Mutations in an antibody Fv modelled against a bacterial peptidase

The starting design is an antibody Fv, a pair of heavy-chain and light-chain variable domains, placed against a bacterial peptidase. Every structure and binding effect described here is a computed estimate that only experiment could confirm.

Target sequence: MIVKIKHAGLRRFWETEQTKGLNPVWIEKFRRILFALDLAANPTDMDFPGFRLHALKRELAGFYAVDVSGNWRIIFRFEEGNTTDIDLIDYH

Starting design: VH: QVQLQQSGSEMARPGASVKLPCKASGDTSTILSIHWVKQRHGHGPEWIGNIIDWADFENYAEKFKNKVTLTVDRSSRTVYMHLSRLTSEDSAVYYCTRMGDKDEKDYWGQGTSLTVSS VL: DILMTQTPLSLPVSLGDQASISCRSSQNLLDSRGNNDLEWYLQRPGQSPKLLIYKASNRTSGVPDRFSGSGSGTDFTLKISRVEAEDLGIYYCFQDLQLPYTFGGGTKLEIK

Predicted complex (target, then binder):
């Protein structure tokens, strides 16, 4: 279950279906990722084709990422079988 | 540049607890997490865990989950490693480090030598 | 946990020799981005570890080009083309593919 979304636009989209402030090309990808995050209990539950699930390292050790487009990622972590600290970042 | 300042040596009795500081100075705007490493004399290093301050989030190696707690004091820019129920096996040098994510240079403290003896 | 095995444990050399240090991981270290998540550190006596090589083959800034890393998957090598006195110490391989991060047991580079 999703506990916390840090990114304001993603949080608004998840809670209200409002898309203002989000890249419209990515809306369906966001929907698929957020739906999967709500159902995931552990990292392997996010291992879908096209997500390119990977563990982040060093400065973000303990977080995971899935691809949105280009260098853009949705990052997240697991806490007590839930997903939290969900954010949209430009990760080079 | 970032500098990580540790105490040089700490002494403690078996069964006690100790709190080891790691103070960040310099350009700390780039520090997202601090990692800790244990090195017993004559042994290789062991990764203990990390703390990500802004996420209120810590990871621990399984071996250390019941021994170590990481905390941060934001006002003093200091991360603390708390060790509990000390034994002689806890006598080691403890390093704090910032491991660069984008292949930037690592920053390592000089290490704190902890001695646990009766 | 990913086990990191280094050989040799001790490598006696003369100054100017070539040195070669091996590291084997219990799991493939290739990440989803195509990088081998393997680093090499040098620890000189009384000092903290210093990062020499990241992602198996890349030298960090200020590391001389006599140091080279190679390998992929589970088998990795650090070579020093001409050992200098400042190169003496203990070399550790390190994996940051997955938590917990793990070090090898070390290879001591020392004078014959």
């Amino acid at each position: 279950m999703i506990v916390k979304i840090k990114h304001a636009g993603l949080r608004r989209f998840w809670e209200t279906e409002q898309t203002k402030g989000l890249n419209p090309v990515w809306i369906e990808k966001f929907r698929r990722i957020l739906f999967a995050l709500d159902l995931a209990a552990n990292p392997t539950d996010m291992d879908f084709p096209g997500f390119r699930l990977h563990a982040l390292k060093r400065e973000l050790a303990g977080f995971y990422a899935v691809d949105v487009s280009g260098n853009w990622r949705i990052i997240f972590r697991f806490e007590e079988g839930n997903t939290t600290d969900i954010d949209l970042i430009d990760y080079h | 540049q970032v500098q990580l300042q540790q105490s040089g040596s700490e002494m403690a009795r078996p069964g006690a607890s100790v709190k080891l500081p790691c103070k960040a100075s310099g350009d700390t705007s780039t520090i997202l997490s601090i990692h800790w490493v244990k090195q017993r004399h004559g042994h290789g290093p062991e990764w203990i865990g990390n703390i990500i301050d802004w996420a209120d989030f810590e990871n621990y190696a399984e071996k250390f989950k019941n021994k170590v707690t990481l905390t941060v004091d934001r006002s003093s820019r200091t991360v603390y490693m708390h060790l509990s129920r000390l034994t002689s096996e806890d006598s080691a040098v403890y390093y704090c480090t910032r491991m660069g994510d984008k292949d930037e240079k690592d920053y390592w403290g000089q290490g704190t030598s902890l001695t646990v003896s009766s | 946990d990913i086990l990191m095995t280094q050989t040799p444990l001790s490598l006696p050399v003369s100054l100017g020799d070539q040195a070669s240090i091996s590291c084997r991981s219990s799991q493939n270290l290739l990440d989803s981005r195509g990088n081998n998540d393997l680093e090499w550190y040098l620890q000189r006596p009384g000092q903290s570890p210093k990062l020499l090589i990241y992602k198996a083959s890349n030298r960090t800034s200020g590391v001389p080009d006599r140091f080279s890393g190679s390998g992929s998957g589970t088998d990795f090598t650090l070579k020093i083309s001409r050992v200098e006195a400042e190169d003496l110490g203990i070399y550790y391989c390190f994996q940051d593919l997955q938590l917990p991060y793990t070090f090898g047991g070390g290879t001591k580079l020392e004078i014959k």

Numbering runs sequentially along each chain and follows no antibody scheme. Binder residues are marked heavy-chain or light-chain, and residues without a chain label belong to the target.

The Fv sits over the target loop from Lys57 to Phe63. Arg58 forms salt bridges with heavy-chain Asp106 and light-chain Glu39 and Asp96, while its backbone is hydrogen-bonded to heavy-chain His35 and light-chain Tyr101. On either side, Lys57 pairs with light-chain Asp37 and Glu59 with heavy-chain Arg98. The binder's CDR-H2 loop covers Phe63 and reaches Lys6 and Arg77.

Mutant 1. Light-chain D96Y puts a tyrosine in place of the CDR-L3 aspartate that pairs with Arg58. The mutation is predicted to be harmless but brings no gain, so the starting design remains the running best. The ring lies against Lys57 and Arg58, and this contact may make up for the lost salt bridge.

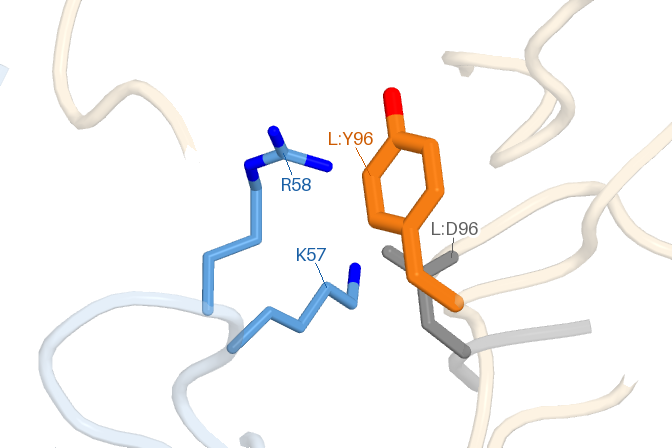
Light-chain D96Y beside Lys57 and Arg58, with the old side chain in gray, the new one in orange and target residues in blue. The close-ups each come from a single predicted structure, whose polar contacts are dashed; some don't hold up in repeat predictions, and the text doesn't count them.

Mutant 2. Heavy-chain A55Y enlarges a CDR-H2 alanine that touches Phe63 and hydrogen-bonds through its backbone to Arg77. The modelled interface improves greatly, and this becomes the running best. The tyrosine contacts Lys6, Phe63, Ile75, Asp85 and Asp87, and a hydrogen bond to Asp87 replaces the one to Arg77. Heavy-chain Trp54 leaves Phe63 and gains a backbone hydrogen bond to Lys6. Tyrosine probably suits this mixed patch because its ring covers nonpolar surface beyond the reach of alanine while its hydroxyl can meet a carboxylate.

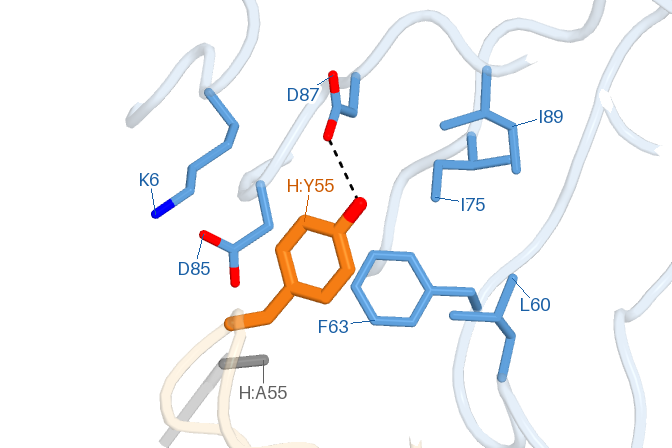
Heavy-chain A55Y among Lys6, Phe63, Ile75, Asp85 and Asp87.

Mutant 3. Heavy-chain W54Y changes the neighboring aromatic residue, which rests against Lys6 and bonds to it through the backbone. The mutant is predicted to bind better and is carried forward. Tyrosine keeps the same contacts, and elsewhere heavy-chain Asp101 now lies near the like-charged Glu59. Neither observation explains the gain.

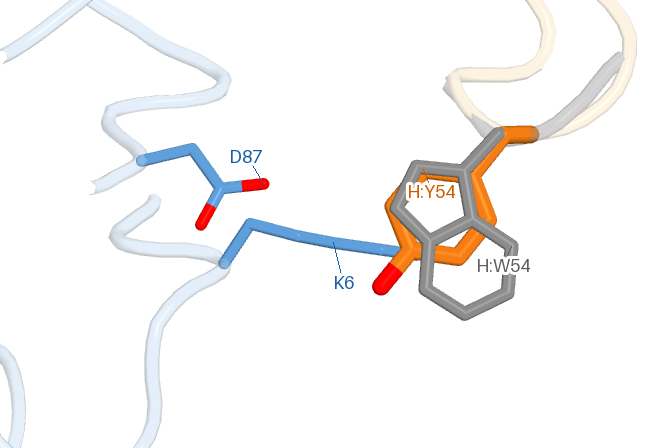
Heavy-chain W54Y with Lys6 and Asp87.

Mutant 4. Heavy-chain D101N neutralizes a CDR-H3 aspartate that touches Arg58 and Tyr91, hydrogen-bonds to Tyr91 and sits close to Glu59. Predicted binding is about the same, and the aspartate stays. Asparagine retains only the hydrogen bond, so any relief of charge repulsion may be offset by lost packing.

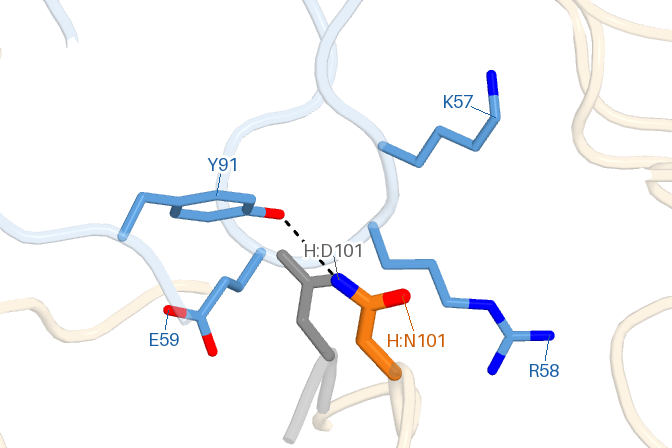
Heavy-chain D101N near Arg58, Glu59 and Tyr91.

Mutant 5. Heavy-chain S33F/light-chain Y101S alters residues that hold the backbone of the target loop. The CDR-H1 serine touches Glu59 and hydrogen-bonds to its backbone, while the CDR-L3 tyrosine bonds to the backbone of Arg58 and touches Ala61. The predicted effect is strongly negative, and the pair is dropped. Phenylalanine still meets Glu59 but without the hydrogen bond, the new serine makes no lasting contact, and heavy-chain Asp101 loses its bond to Tyr91. Lost hydrogen bonds are a likely cause, though the cost cannot be divided between the mutations.

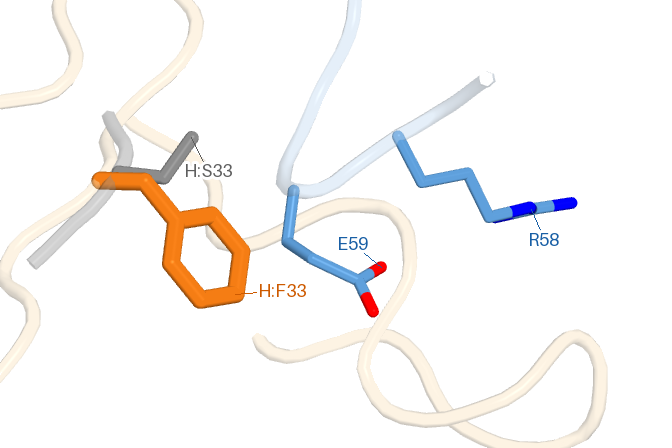
Heavy-chain S33F beside Arg58 and Glu59.

Mutant 6. Light-chain R33D/D37W changes CDR-L1, where the arginine touches His54 near the like-charged Arg73 and the aspartate forms a salt bridge with Lys57. The modelled interface neither improves nor deteriorates, so the running best stands. The new aspartate pairs with Arg52, and the tryptophan lies against Lys57. One salt bridge may simply be traded for another.

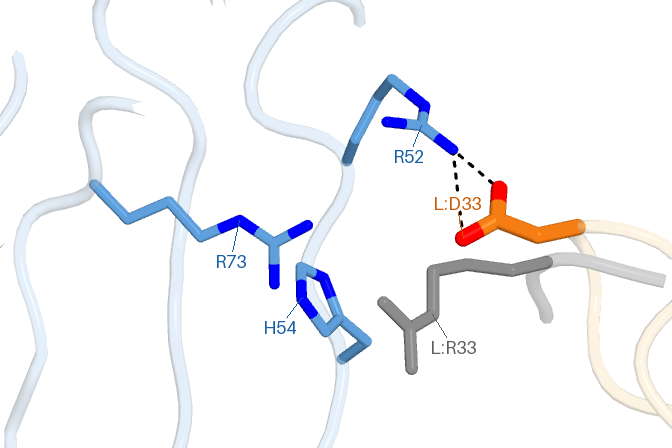
Light-chain R33D with Arg52, His54 and Arg73.

Mutant 7. Heavy-chain Y54N/light-chain D37Y replaces the tyrosine resting on Lys6 and the aspartate paired with Lys57. This mutant is predicted to bind worse and is set aside. Asparagine keeps the backbone bond to Lys6 but loses the packing, and the new tyrosine touches Lys57 with no charge pairing. Since mutant 6 tolerates an aromatic residue at light-chain position 37, suspicion falls on the missing ring beside Lys6, although neither mutation is tested alone.

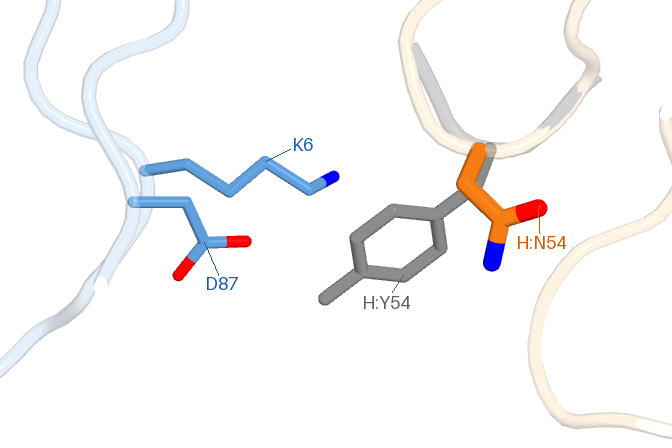
Heavy-chain Y54N with Lys6 and Asp87.

Mutant 8. Light-chain Y101R substitutes arginine for the tyrosine that bonds to the Arg58 backbone and touches Ala61. The mutation is predicted to be harmful and is not kept. Arginine only grazes Leu56, Lys57, Arg58 and Ala61. Heavy-chain His35 also loses its packing against Arg58, and heavy-chain Asp101 its bond to Tyr91. A flexible cation is probably a poor substitute for a ring that holds a hydroxyl against the backbone of this basic stretch.

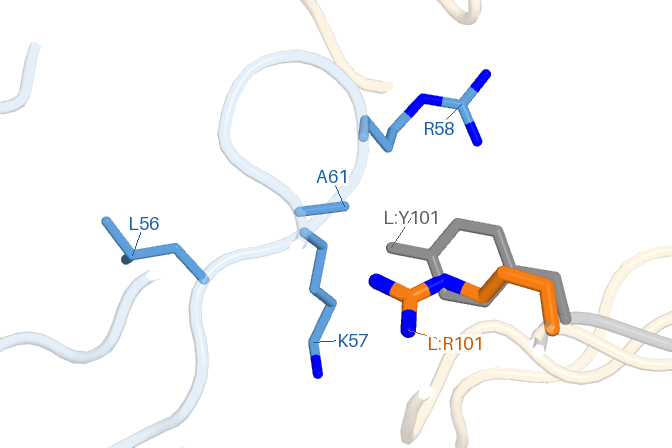
Light-chain Y101R among Leu56, Lys57, Arg58 and Ala61.

Mutant 9. Heavy-chain F57S/light-chain L97D replaces a CDR-H2 phenylalanine lying on Gly62, Phe63 and Arg77, and a CDR-L3 leucine that scarcely reaches Lys57. The predicted effect is positive, and both mutations enter the running best. The serine touches only Arg77, while the aspartate makes a salt bridge and a backbone hydrogen bond with Lys57. Light-chain Asp96 also settles against Arg58. The new charge pair is a plausible source of the gain, but the serine may contribute too.

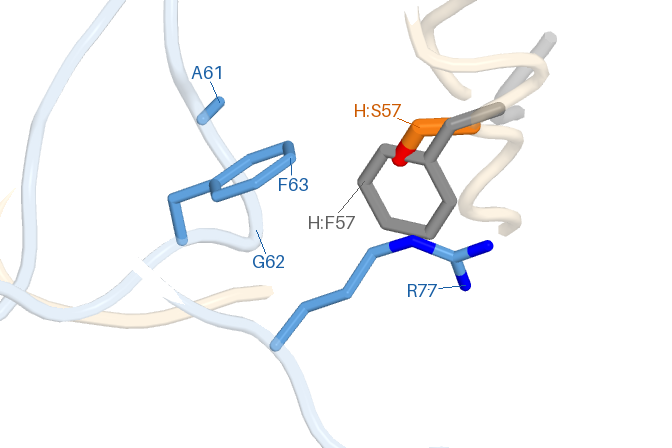
Heavy-chain F57S near Gly62, Phe63 and Arg77.

Mutant 10. Heavy-chain E104Y/light-chain D37W exchanges acids for aromatic residues. The CDR-H3 glutamate has no stable contact with the target, and the aspartate pairs with Lys57. Together the mutations are predicted to be helpful, and both are kept. Tyrosine lies against Arg58 and tryptophan against Lys57, while light-chain Arg33 loses a salt bridge to Asp67. Aromatic faces suit long cationic side chains, and both target residues still have acidic partners, so the rings may add packing at little electrostatic cost. Their separate shares are unknown.

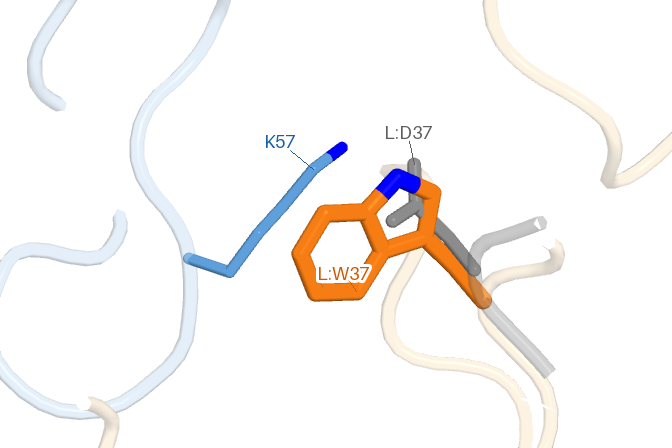
Light-chain D37W beside Lys57.

Mutant 11. Heavy-chain Y55R replaces the tyrosine that spans Lys6, Phe63, Ile75, Asp85 and Asp87. The modelled interface deteriorates sharply, and the tyrosine stays. The Fv adopts a different pose, in which the arginine touches Trp14 and Phe35 and bonds to the Trp14 backbone. Although the target's aspartates might seem to invite a cation, the original patch appears to need the shape and nonpolar surface of the ring.

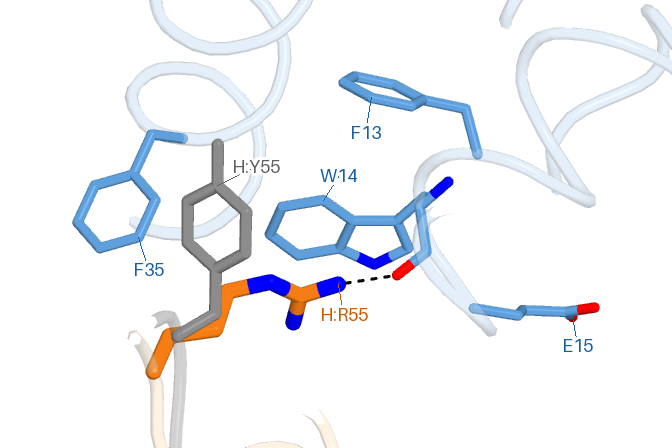
Heavy-chain Y55R with Phe13, Trp14, Glu15 and Phe35, the earlier binder overlaid on the mutant's pose.

Mutant 12. Light-chain D97E lengthens the acid that holds Lys57 by a salt bridge and a backbone hydrogen bond. The predicted effect is neutral, leaving the running best unchanged. Glutamate makes the same interactions, which suggests that the flexible lysine accommodates either length.

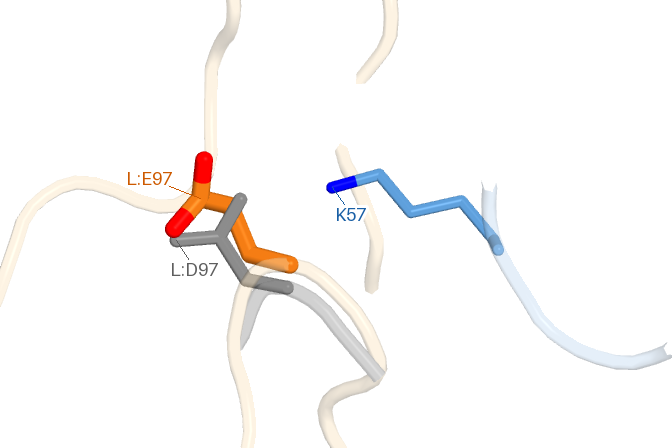
Light-chain D97E beside Lys57.

Mutant 13. Heavy-chain Y55A/Y104M removes the tyrosine on the Phe63 patch and the tyrosine against Arg58. The mutant is predicted to bind far worse and is discarded. Methionine still contacts Arg58, but alanine reaches only Phe63 and Asp85 and has no bond to Asp87. Heavy-chain Tyr54 picks up contact with Phe63. In light of mutant 2, the return to alanine probably accounts for much of the loss, and the effect of methionine remains uncertain.

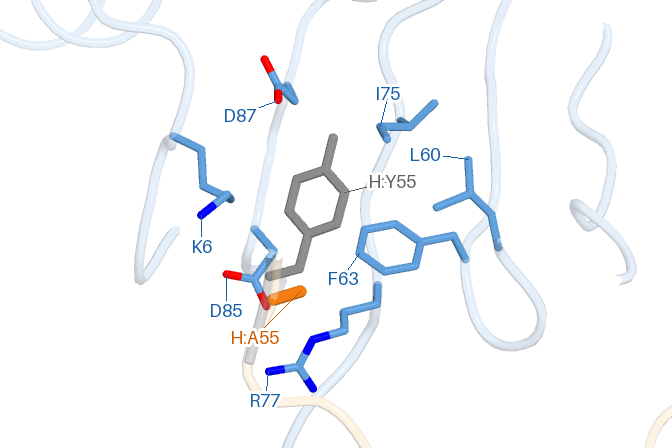
Heavy-chain Y55A among Lys6, Phe63, Ile75, Asp85 and Asp87.

Mutant 14. Heavy-chain Y55D/light-chain Y101R puts charges in place of the tyrosines bonded to Asp87 and to the Arg58 backbone. The combination is predicted to be very harmful and is rejected. The Fv cannot be placed reliably, so no new contacts can be described. The arginine is already unfavorable in mutant 8, and the aspartate presumably adds to the damage by removing the ring and bringing negative charge toward Asp85 and Asp87.

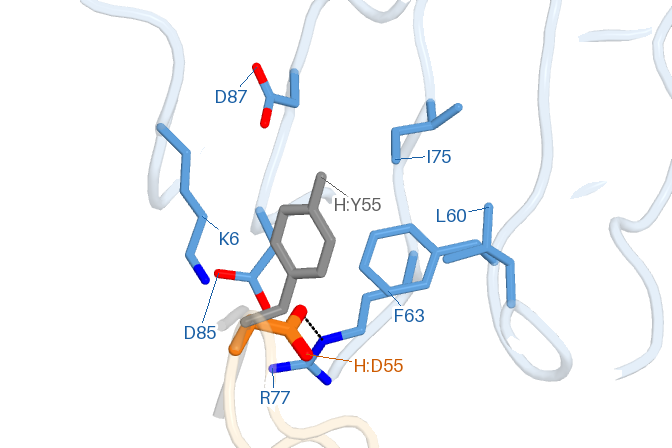
Heavy-chain Y55D with Lys6, Phe63, Ile75, Asp85 and Asp87.

Mutant 15. Light-chain D97N/Y101F takes the charge from the aspartate paired with Lys57 and the hydroxyl from the tyrosine bonded to the Arg58 backbone. The modelled interface deteriorates, and neither mutation is retained. Asparagine keeps the backbone bond to Lys57 without the salt bridge, and phenylalanine touches Ala61 without bonding to Arg58. Arg58 also loses its salt bridge to light-chain Glu39 and its packing with heavy-chain His35 and light-chain Asp96. The removed polar groups may thus help seat the whole loop, though their effects are not separated.

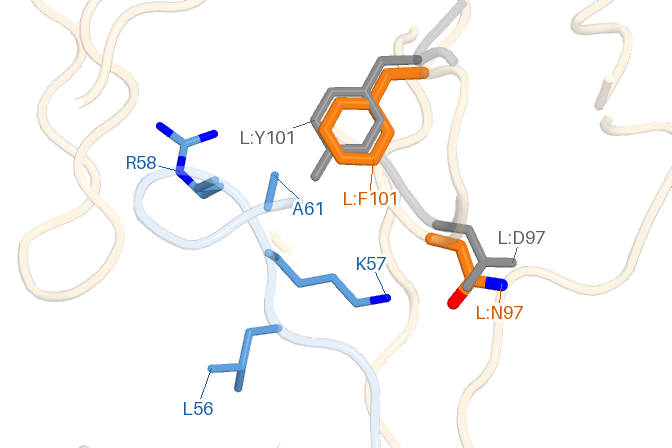
Light-chain D97N/Y101F near Leu56, Lys57, Arg58 and Ala61.

Mutant 16. Heavy-chain S33E replaces the serine that touches Glu59 and bonds to its backbone. The predicted effect is strongly negative, so the serine remains. No dependable pose emerges to show why, but a longer, acidic side chain could both crowd and repel Glu59.

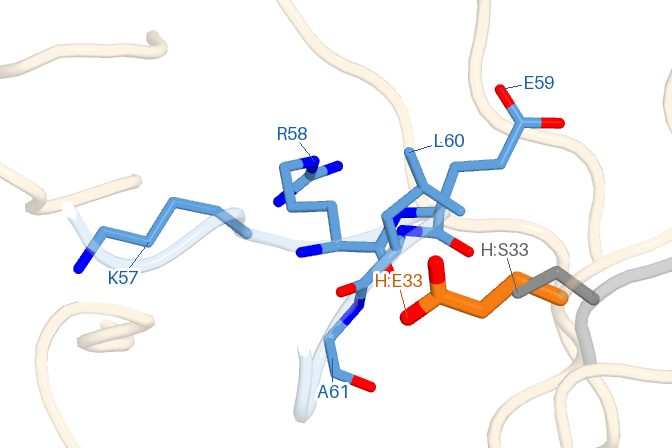
Heavy-chain S33E laid onto the earlier design's pose, with the target loop from Lys57 to Ala61.

Mutant 17. Heavy-chain S33K/D106Y changes the same serine beside Glu59, along with the CDR-H3 aspartate paired with Arg58. This mutant is predicted to bind much worse and is not adopted. Lysine does form a salt bridge with Glu59, but the pose shifts and the tyrosine only brushes Arg58. Heavy-chain His35 moves from Arg58 to Glu59, and heavy-chain Asn50 loses its bond to the Ala61 backbone. The new charge pair apparently cannot repay the disturbed hold on the loop, for which either mutation could be responsible.

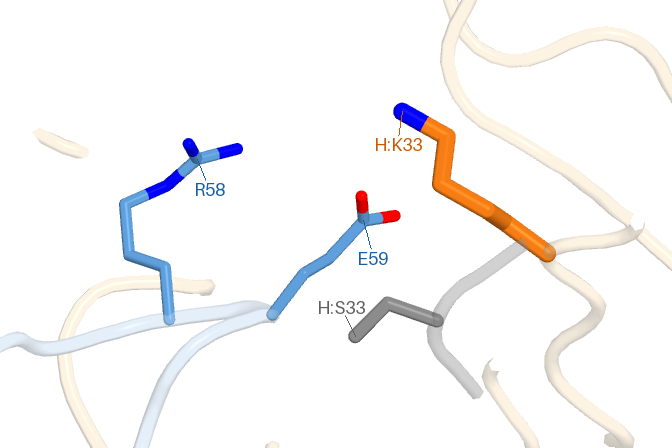
Heavy-chain S33K beside Arg58 and Glu59.

The best design overall is mutant 10, which carries heavy-chain W54Y/A55Y/F57S/E104Y and light-chain D37W/L97D. It is predicted to bind far better than the starting design, and its interface is modelled with confidence.

Final design: VH: QVQLQQSGSEMARPGASVKLPCKASGDTSTILSIHWVKQRHGHGPEWIGNIIDYYDSENYAEKFKNKVTLTVDRSSRTVYMHLSRLTSEDSAVYYCTRMGDKDYKDYWGQGTSLTVSS VL: DILMTQTPLSLPVSLGDQASISCRSSQNLLDSRGNNWLEWYLQRPGQSPKLLIYKASNRTSGVPDRFSGSGSGTDFTLKISRVEAEDLGIYYCFQDDQLPYTFGGGTKLEIK

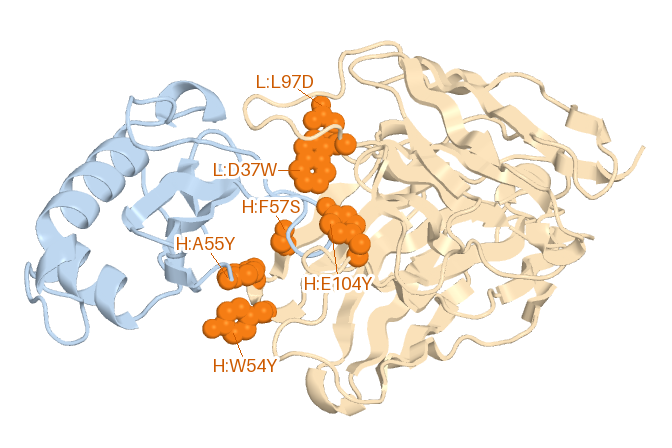
The whole final complex, with the target in pale blue, the binder in pale orange and the side chains that differ from the start as orange spheres.

Against this target, the predictions most clearly favor tyrosine at heavy-chain position 55, where it covers Phe63 and Ile75 and hydrogen-bonds to Asp87. Beside it, at heavy-chain position 54, they prefer tyrosine to tryptophan against Lys6. Around Lys57 and Arg58 they favor a mixture of acids and rings. Lys57 takes aspartate or glutamate at light-chain position 97 together with light-chain Trp37, while Arg58 takes heavy-chain Asp106 and Tyr104 and light-chain Glu39 and Asp96, the last replaceable by tyrosine in the starting design. Support for the added acid and rings, as for the small serine at heavy-chain position 57, comes from paired mutations.

The predictions also favor preserving hydrogen bonds to the backbone of the target loop, with a small serine at heavy-chain position 33 and tyrosine at light-chain position 101. Every mutant that enlarges the former or replaces the latter is predicted to bind worse, though most carry a second mutation. The modelled results likewise argue against a small or charged residue at heavy-chain position 55, and against adding a charge pair at the expense of the hold on Arg58.